Q: How does an antibody grip a surface where an exposed phenylalanine sits among polar loops, lysines and acidic side chains? That is the problem at this site on the co-chaperonin GroES from Fusobacterium nucleatum subsp. polymorphum.

The target sequence is: MNIKPIGERVLLKPIKKEEKTKSGILLSSKSSNTDTKNEAEVVALGKGEKLEGIKVGDKVIFNKFSGNEIEDGDIKYLIVNADDILAVIE

The starting antibody Fv is: VH: EVQLVQSGAEVKKPGSSVKVSCKASGGTFSNSAISWVRQAPGQGLEWMGGIGVASGNTNYAQKFQGRVTITADESTSTAYMELSSLRSEDTAVYYCARIDYDTDAIDSWGQGTLVTVSS VL: NFMLTQPHSVSESPGKTVTISCTRSSGSITSNYVYWYQQRPGSAPTTVIYRDDERMSGVPDRFSGSIDSSSNSASLTISGLKTEDEADYYCQSSQFTWSNLVFGGGTKLTVL

A: A binder must cover the greasy ring while finding partners for the charges and backbone groups it takes away from water. All structures and outcomes here are computed, not measured. Numbering is sequential along each chain rather than by an antibody scheme. Binder residues are marked heavy or light, and unmarked residues belong to the target. Each step starts from the parent, the best design so far.

Q: What does heavy N31D with light N32R/T97F do?

A: Initially heavy N31 grazes F65, light N32 grazes N33 and K76, and light T97 rests against D35. The modelled interface deteriorates. In a shifted pose, heavy D31 still grazes F65 and light F97 meets K37 and F65. Light R32 lies near K16 and K37, so repulsion between positive charges may contribute.

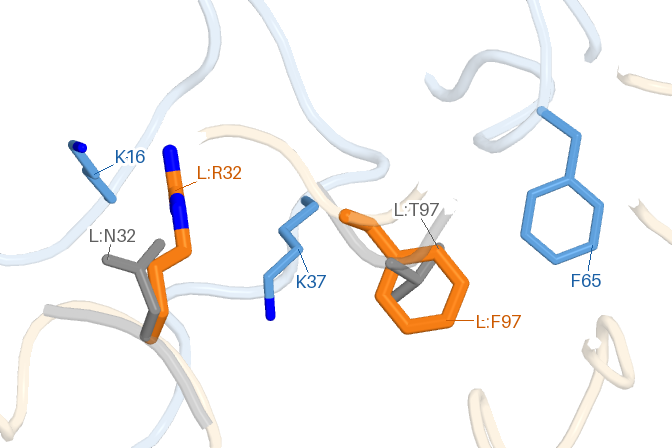
Light N32R/T97F near target K16, K37 and F65, with the old binder laid onto the new pose, old side chains gray, new ones orange and target residues blue. Each close-up shows one of several predicted models, with close polar atoms joined by dashes; the description keeps to bonds found in a majority of the models.

Q: What about light Y33D/T97N?

A: Light Y33 lies against S31 and N33, and light T97 against D35. The pair is superior by the score and becomes the parent. The binder moves, light D33 forms a salt bridge with K37, and light N97 leans on the same lysine. Engaging K37 plausibly outweighs the lost bridge from light D53 to K30.

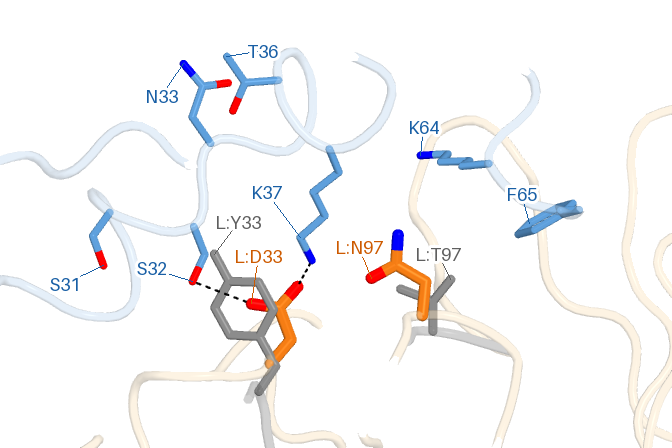
Light Y33D/T97N with target S31, N33 and K37.

Q: And light R51L/S99Y?

A: Light R51 brushes T34, while light S99 hydrogen-bonds to E69. This step is inferior by the score. Light L51 and light Y99 only skim N33 and E69, respectively, and the altered pose breaks the bridge from light D33 to K37. Those polar losses may explain it.

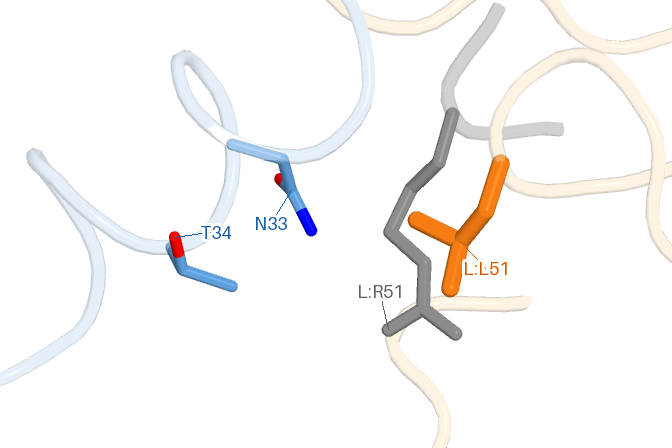
Light R51L beside target N33 and T34.

Q: How does heavy N31D with light D33Y/Q95K fare?

A: Heavy N31 grazes F65, light D33 pairs with K37, and light Q95 skims E69, E71 and K76. The modelled interface deteriorates. As the pose changes, light Y33 reaches E19, S31 and N33, light K95 bridges to E71, and heavy D31 stays marginal. Giving up the K37 bridge may cost something, but the replacements cannot be separated.

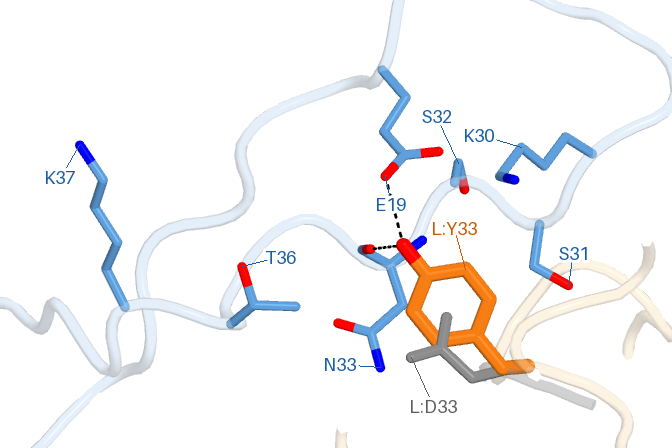
Light D33Y among target E19, S31, N33 and K37.

Q: What comes of heavy I99W with light D52Y?

A: Heavy I99 sits against F65, and light D52 scarcely reaches S28. The modelled interface improves slightly, so both carry forward. Heavy W99 keeps the F65 contact, light Y52 meets L27, and the repositioned binder brings light I67 against I25. Extra nonpolar contact with that target loop is a possible reason.

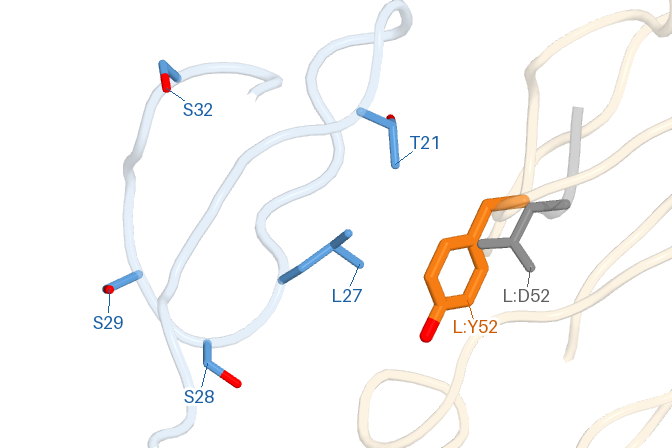
Light D52Y near target L27 and S28.

Q: What does light D33Y/Q95K do on this parent?

A: Light D33 bridges to K37, and light Q95 rests on E69 and K76. The result is about level, and the parent stays. Light Y33 now touches D35, and the backbone of light K95 bonds to K76. The shifted pose costs heavy D104 its bridges to K37 and K64, perhaps offset by new contacts from heavy Y101 to F62 and N63.

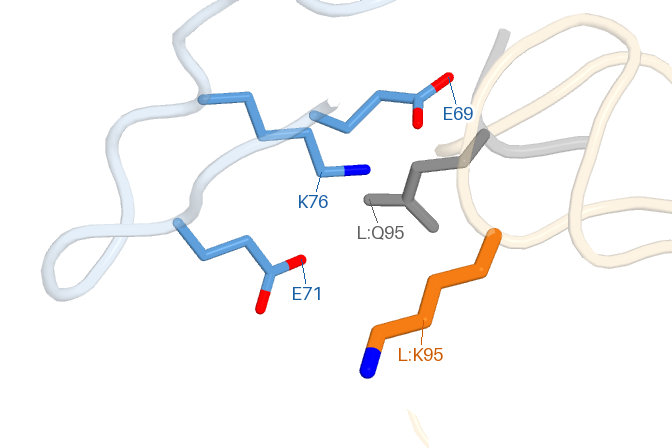
Light Q95K with target E69, E71 and K76.

Q: And heavy S32F with light D53W/S99W?

A: Heavy S32 brushes F65, light D53 touches K22 and bonds to its backbone, and light S99 has no consistent partner. The variant is far inferior by the score. No reliable binding arrangement emerges, so contacts cannot explain it. Three bulky rings replacing small polar groups may crowd the antibody loops.

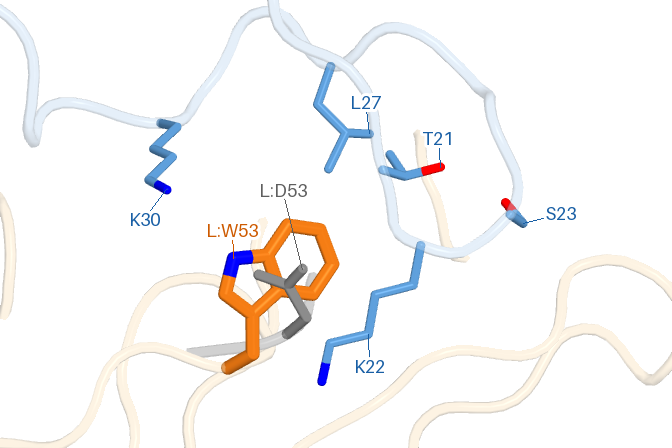
Light D53W with target K22, L27 and K30.

Q: What happens with heavy S32M/S55L and light R51Y?

A: Heavy S32 and light R51 lightly touch F65 and K37, respectively. Heavy S55 bonds to the F65 backbone and lies against S66. The modelled interface deteriorates sharply, leaving no dependable pose. Leucine cannot supply the serine's side-chain hydrogen bond, and enlarging heavy S32 is again suspect, though neither cause is isolated.

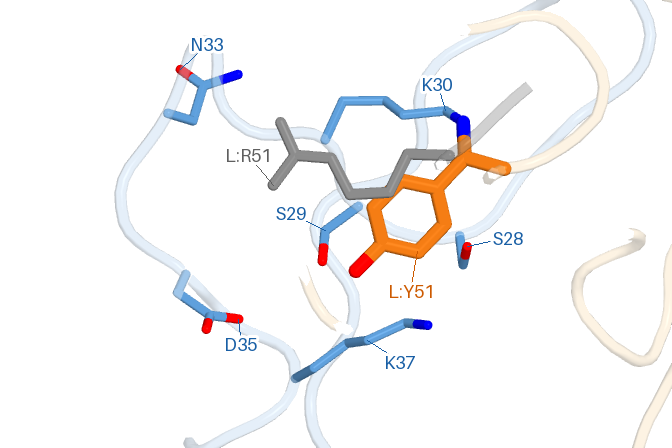
Light R51Y near target S29, K30 and K37.

Q: How about heavy Y101H with light Q95K?

A: Heavy Y101 covers K64 and F65 and hydrogen-bonds with K64, while light Q95 contacts E69 and K76. Little changes by the score, and neither is kept. Heavy H101 retains the packing and its backbone bond, and light K95 bridges to E71. The pose moves and light-chain contacts with L27 disappear, possibly cancelling any gain.

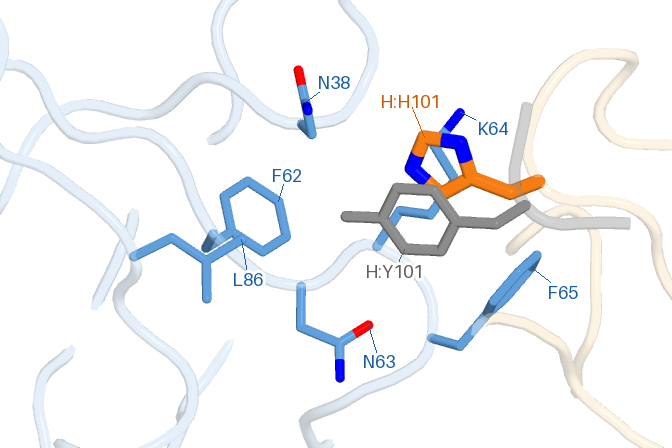
Heavy Y101H beside target F62, K64 and F65.

Q: What follows from light D33Y/N97T?

A: Both parent residues engage K37, by salt bridge and by packing. Restoring the starting pair is inferior by the score. Light Y33 hydrogen-bonds to S29, K30 and D35, and light T97 to K37, but that lysine loses its bridges to both light D33 and heavy D104. Neutral partners seem an incomplete substitute here.

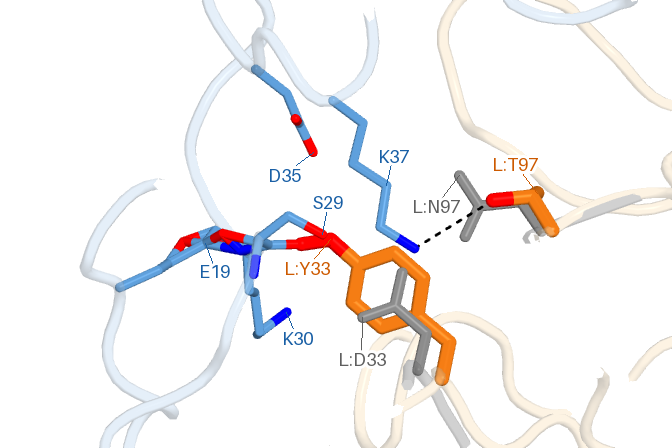
Light D33Y/N97T with target S29, K30, D35 and K37.

Q: And heavy N57H with light N97E?

A: Heavy N57 lies along S66 and G67, bonding to the G67 backbone, and light N97 leans on K37. The modelled interface deteriorates. Yet heavy H57 adds a hydrogen bond to N68, and light E97 bridges to K37. These gains do not explain the outcome, although light W98 does lose S66 and light Q95 loses E69.

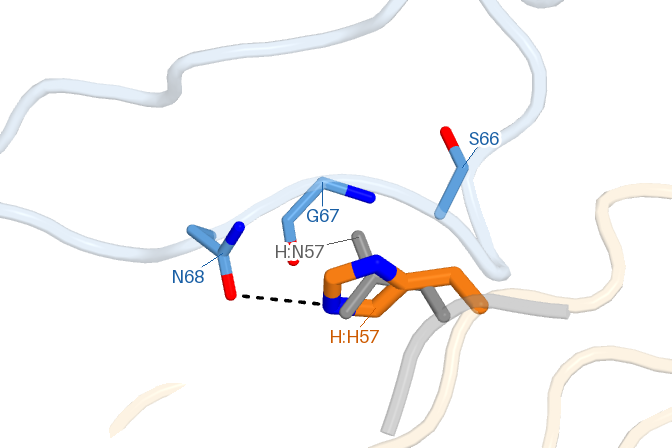
Heavy N57H alongside target S66, G67 and N68.

Q: What about heavy N57S with light N97K, at the same positions?

A: The asparagines again start against S66, G67 and K37. This step roughly ties with the parent, which remains. Heavy S57 preserves the packing and the G67 bond, while light K97 bonds to the K37 backbone and heavy D104 loses its K37 bridge. Charge alone apparently does not govern light position 97.

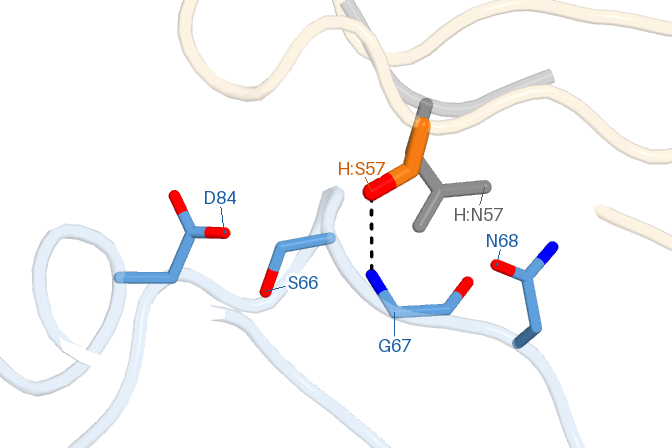
Heavy N57S near target S66, G67 and N68.

Q: How does light Q95K/N97T compare?

A: Light Q95 touches E69 and K76, and light N97 touches K37. The modelled interface holds about steady, so the parent stands. Light K95 bridges to E71 and bonds through its backbone to K76, while light T97 hardly reaches K37. A small gain and a small loss may balance.

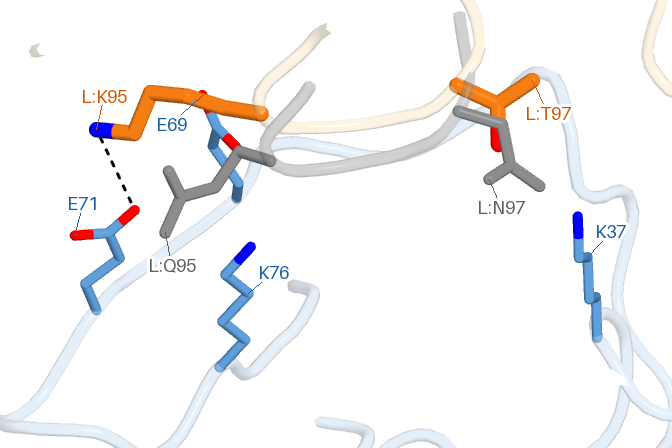
Light Q95K/N97T with target K37, E69, E71 and K76.

Q: What does heavy T28S/N57T with light Q95K give?

A: Heavy T28 has no lasting target contact, heavy N57 holds S66 and G67, and light Q95 meets E69 and K76. Slightly superior by the score, this becomes the parent. Heavy S28 stays unengaged, heavy T57 keeps the old contacts, and light K95 bridges to E71, though heavy D104 releases K37. The new bridge may help, but earlier combinations containing light Q95K bring no gain, so the credit is uncertain.

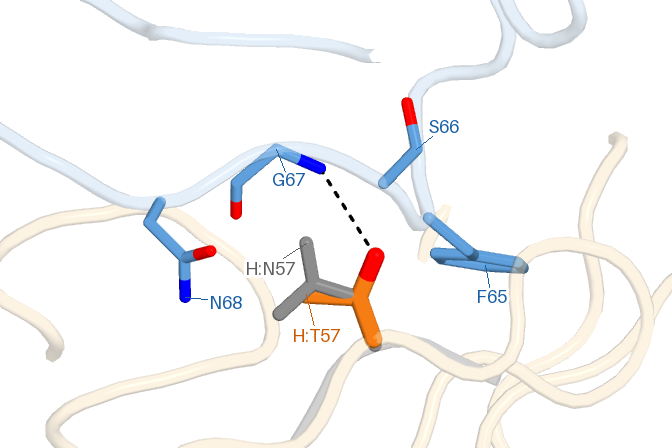
Heavy N57T beside target F65, S66 and G67.

Q: And heavy N59S with light S99K?

A: Heavy N59 skims G67 and N68, and light S99 lacks a stable partner. By the score it is about even, and neither carries forward. Heavy S59 falls out of contact, while light K99 bridges to E69 and bonds to the G67 backbone. The accompanying movement strips heavy T57 of its packing and light D33 of its bridge, which probably offsets the gain.

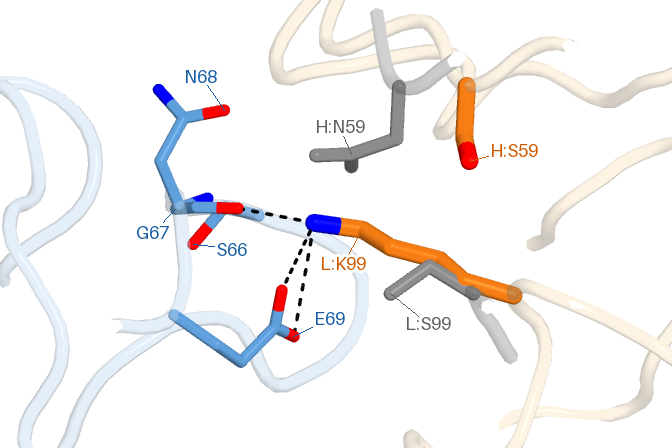
Light S99K and heavy N59S near target G67, N68 and E69.

Q: What about heavy W99I with light N32E?

A: Heavy W99 rests on F65, and light N32 makes no persistent contact. The modelled interface improves slightly, and both are kept. Heavy I99 still covers F65, light E32 bridges to K76, and heavy D104 regains K37 as light N97 leaves it. An acid plausibly suits these lysine-rich surroundings better than the earlier arginine, though neither replacement appears alone.

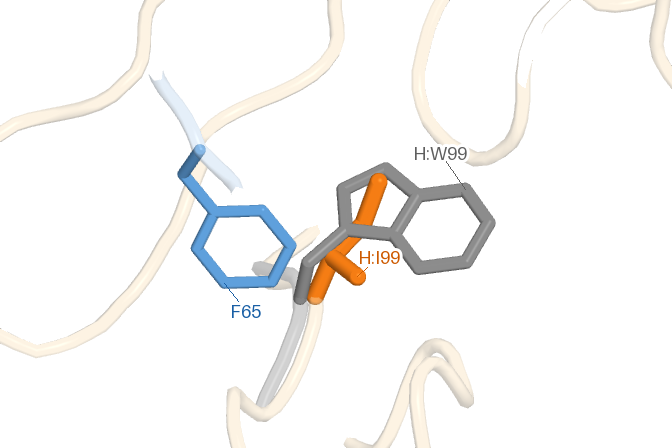
Heavy W99I against target F65.

Q: Which design is best overall?

A: The one from that step, carrying heavy T28S/N57T and light N32E/Y33D/D52Y/Q95K/T97N, with heavy position 99 back at isoleucine. It is far superior to the start by the score, and its predicted interface is moderately confident.

Its sequence is: VH: EVQLVQSGAEVKKPGSSVKVSCKASGGSFSNSAISWVRQAPGQGLEWMGGIGVASGTTNYAQKFQGRVTITADESTSTAYMELSSLRSEDTAVYYCARIDYDTDAIDSWGQGTLVTVSS VL: NFMLTQPHSVSESPGKTVTISCTRSSGSITSEDVYWYQQRPGSAPTTVIYRYDERMSGVPDRFSGSIDSSSNSASLTISGLKTEDEADYYCQSSKFNWSNLVFGGGTKLTVL

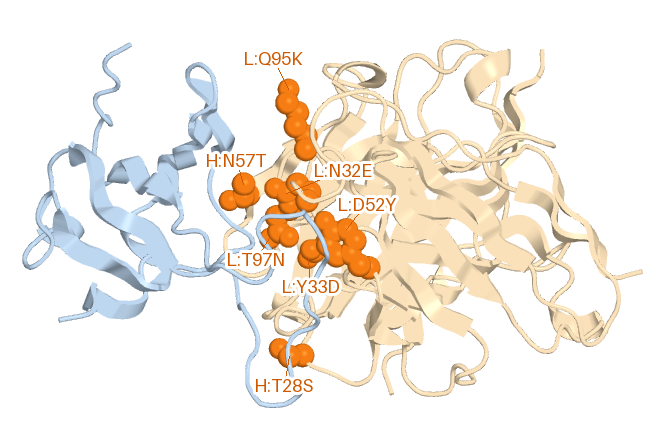
The whole final complex, with the target pale blue, the binder pale orange and side chains that differ from the start as orange spheres.

Q: What does this target want from a binder?

A: The predictions favor nonpolar cover for F65 from heavy A33, heavy I99, heavy Y101 and light W98, with no clear need for tryptophan at heavy 99. They favor compact polar side chains, heavy S55 and heavy T57, along the backbone from F65 to G67. Around that core they favor matched charges: light D33 and heavy D104 for K37, heavy D104 also for K64, light E32 for K76, and light K95 for E71.

Because the replacements come in groups, the warnings are tentative. The predictions disfavor combinations that put arginine at light 32, aspartate at heavy 31, or bulky groups in place of the serines at heavy 32, heavy 55 and light 99. They also suggest weighing each new salt bridge against the contacts it displaces.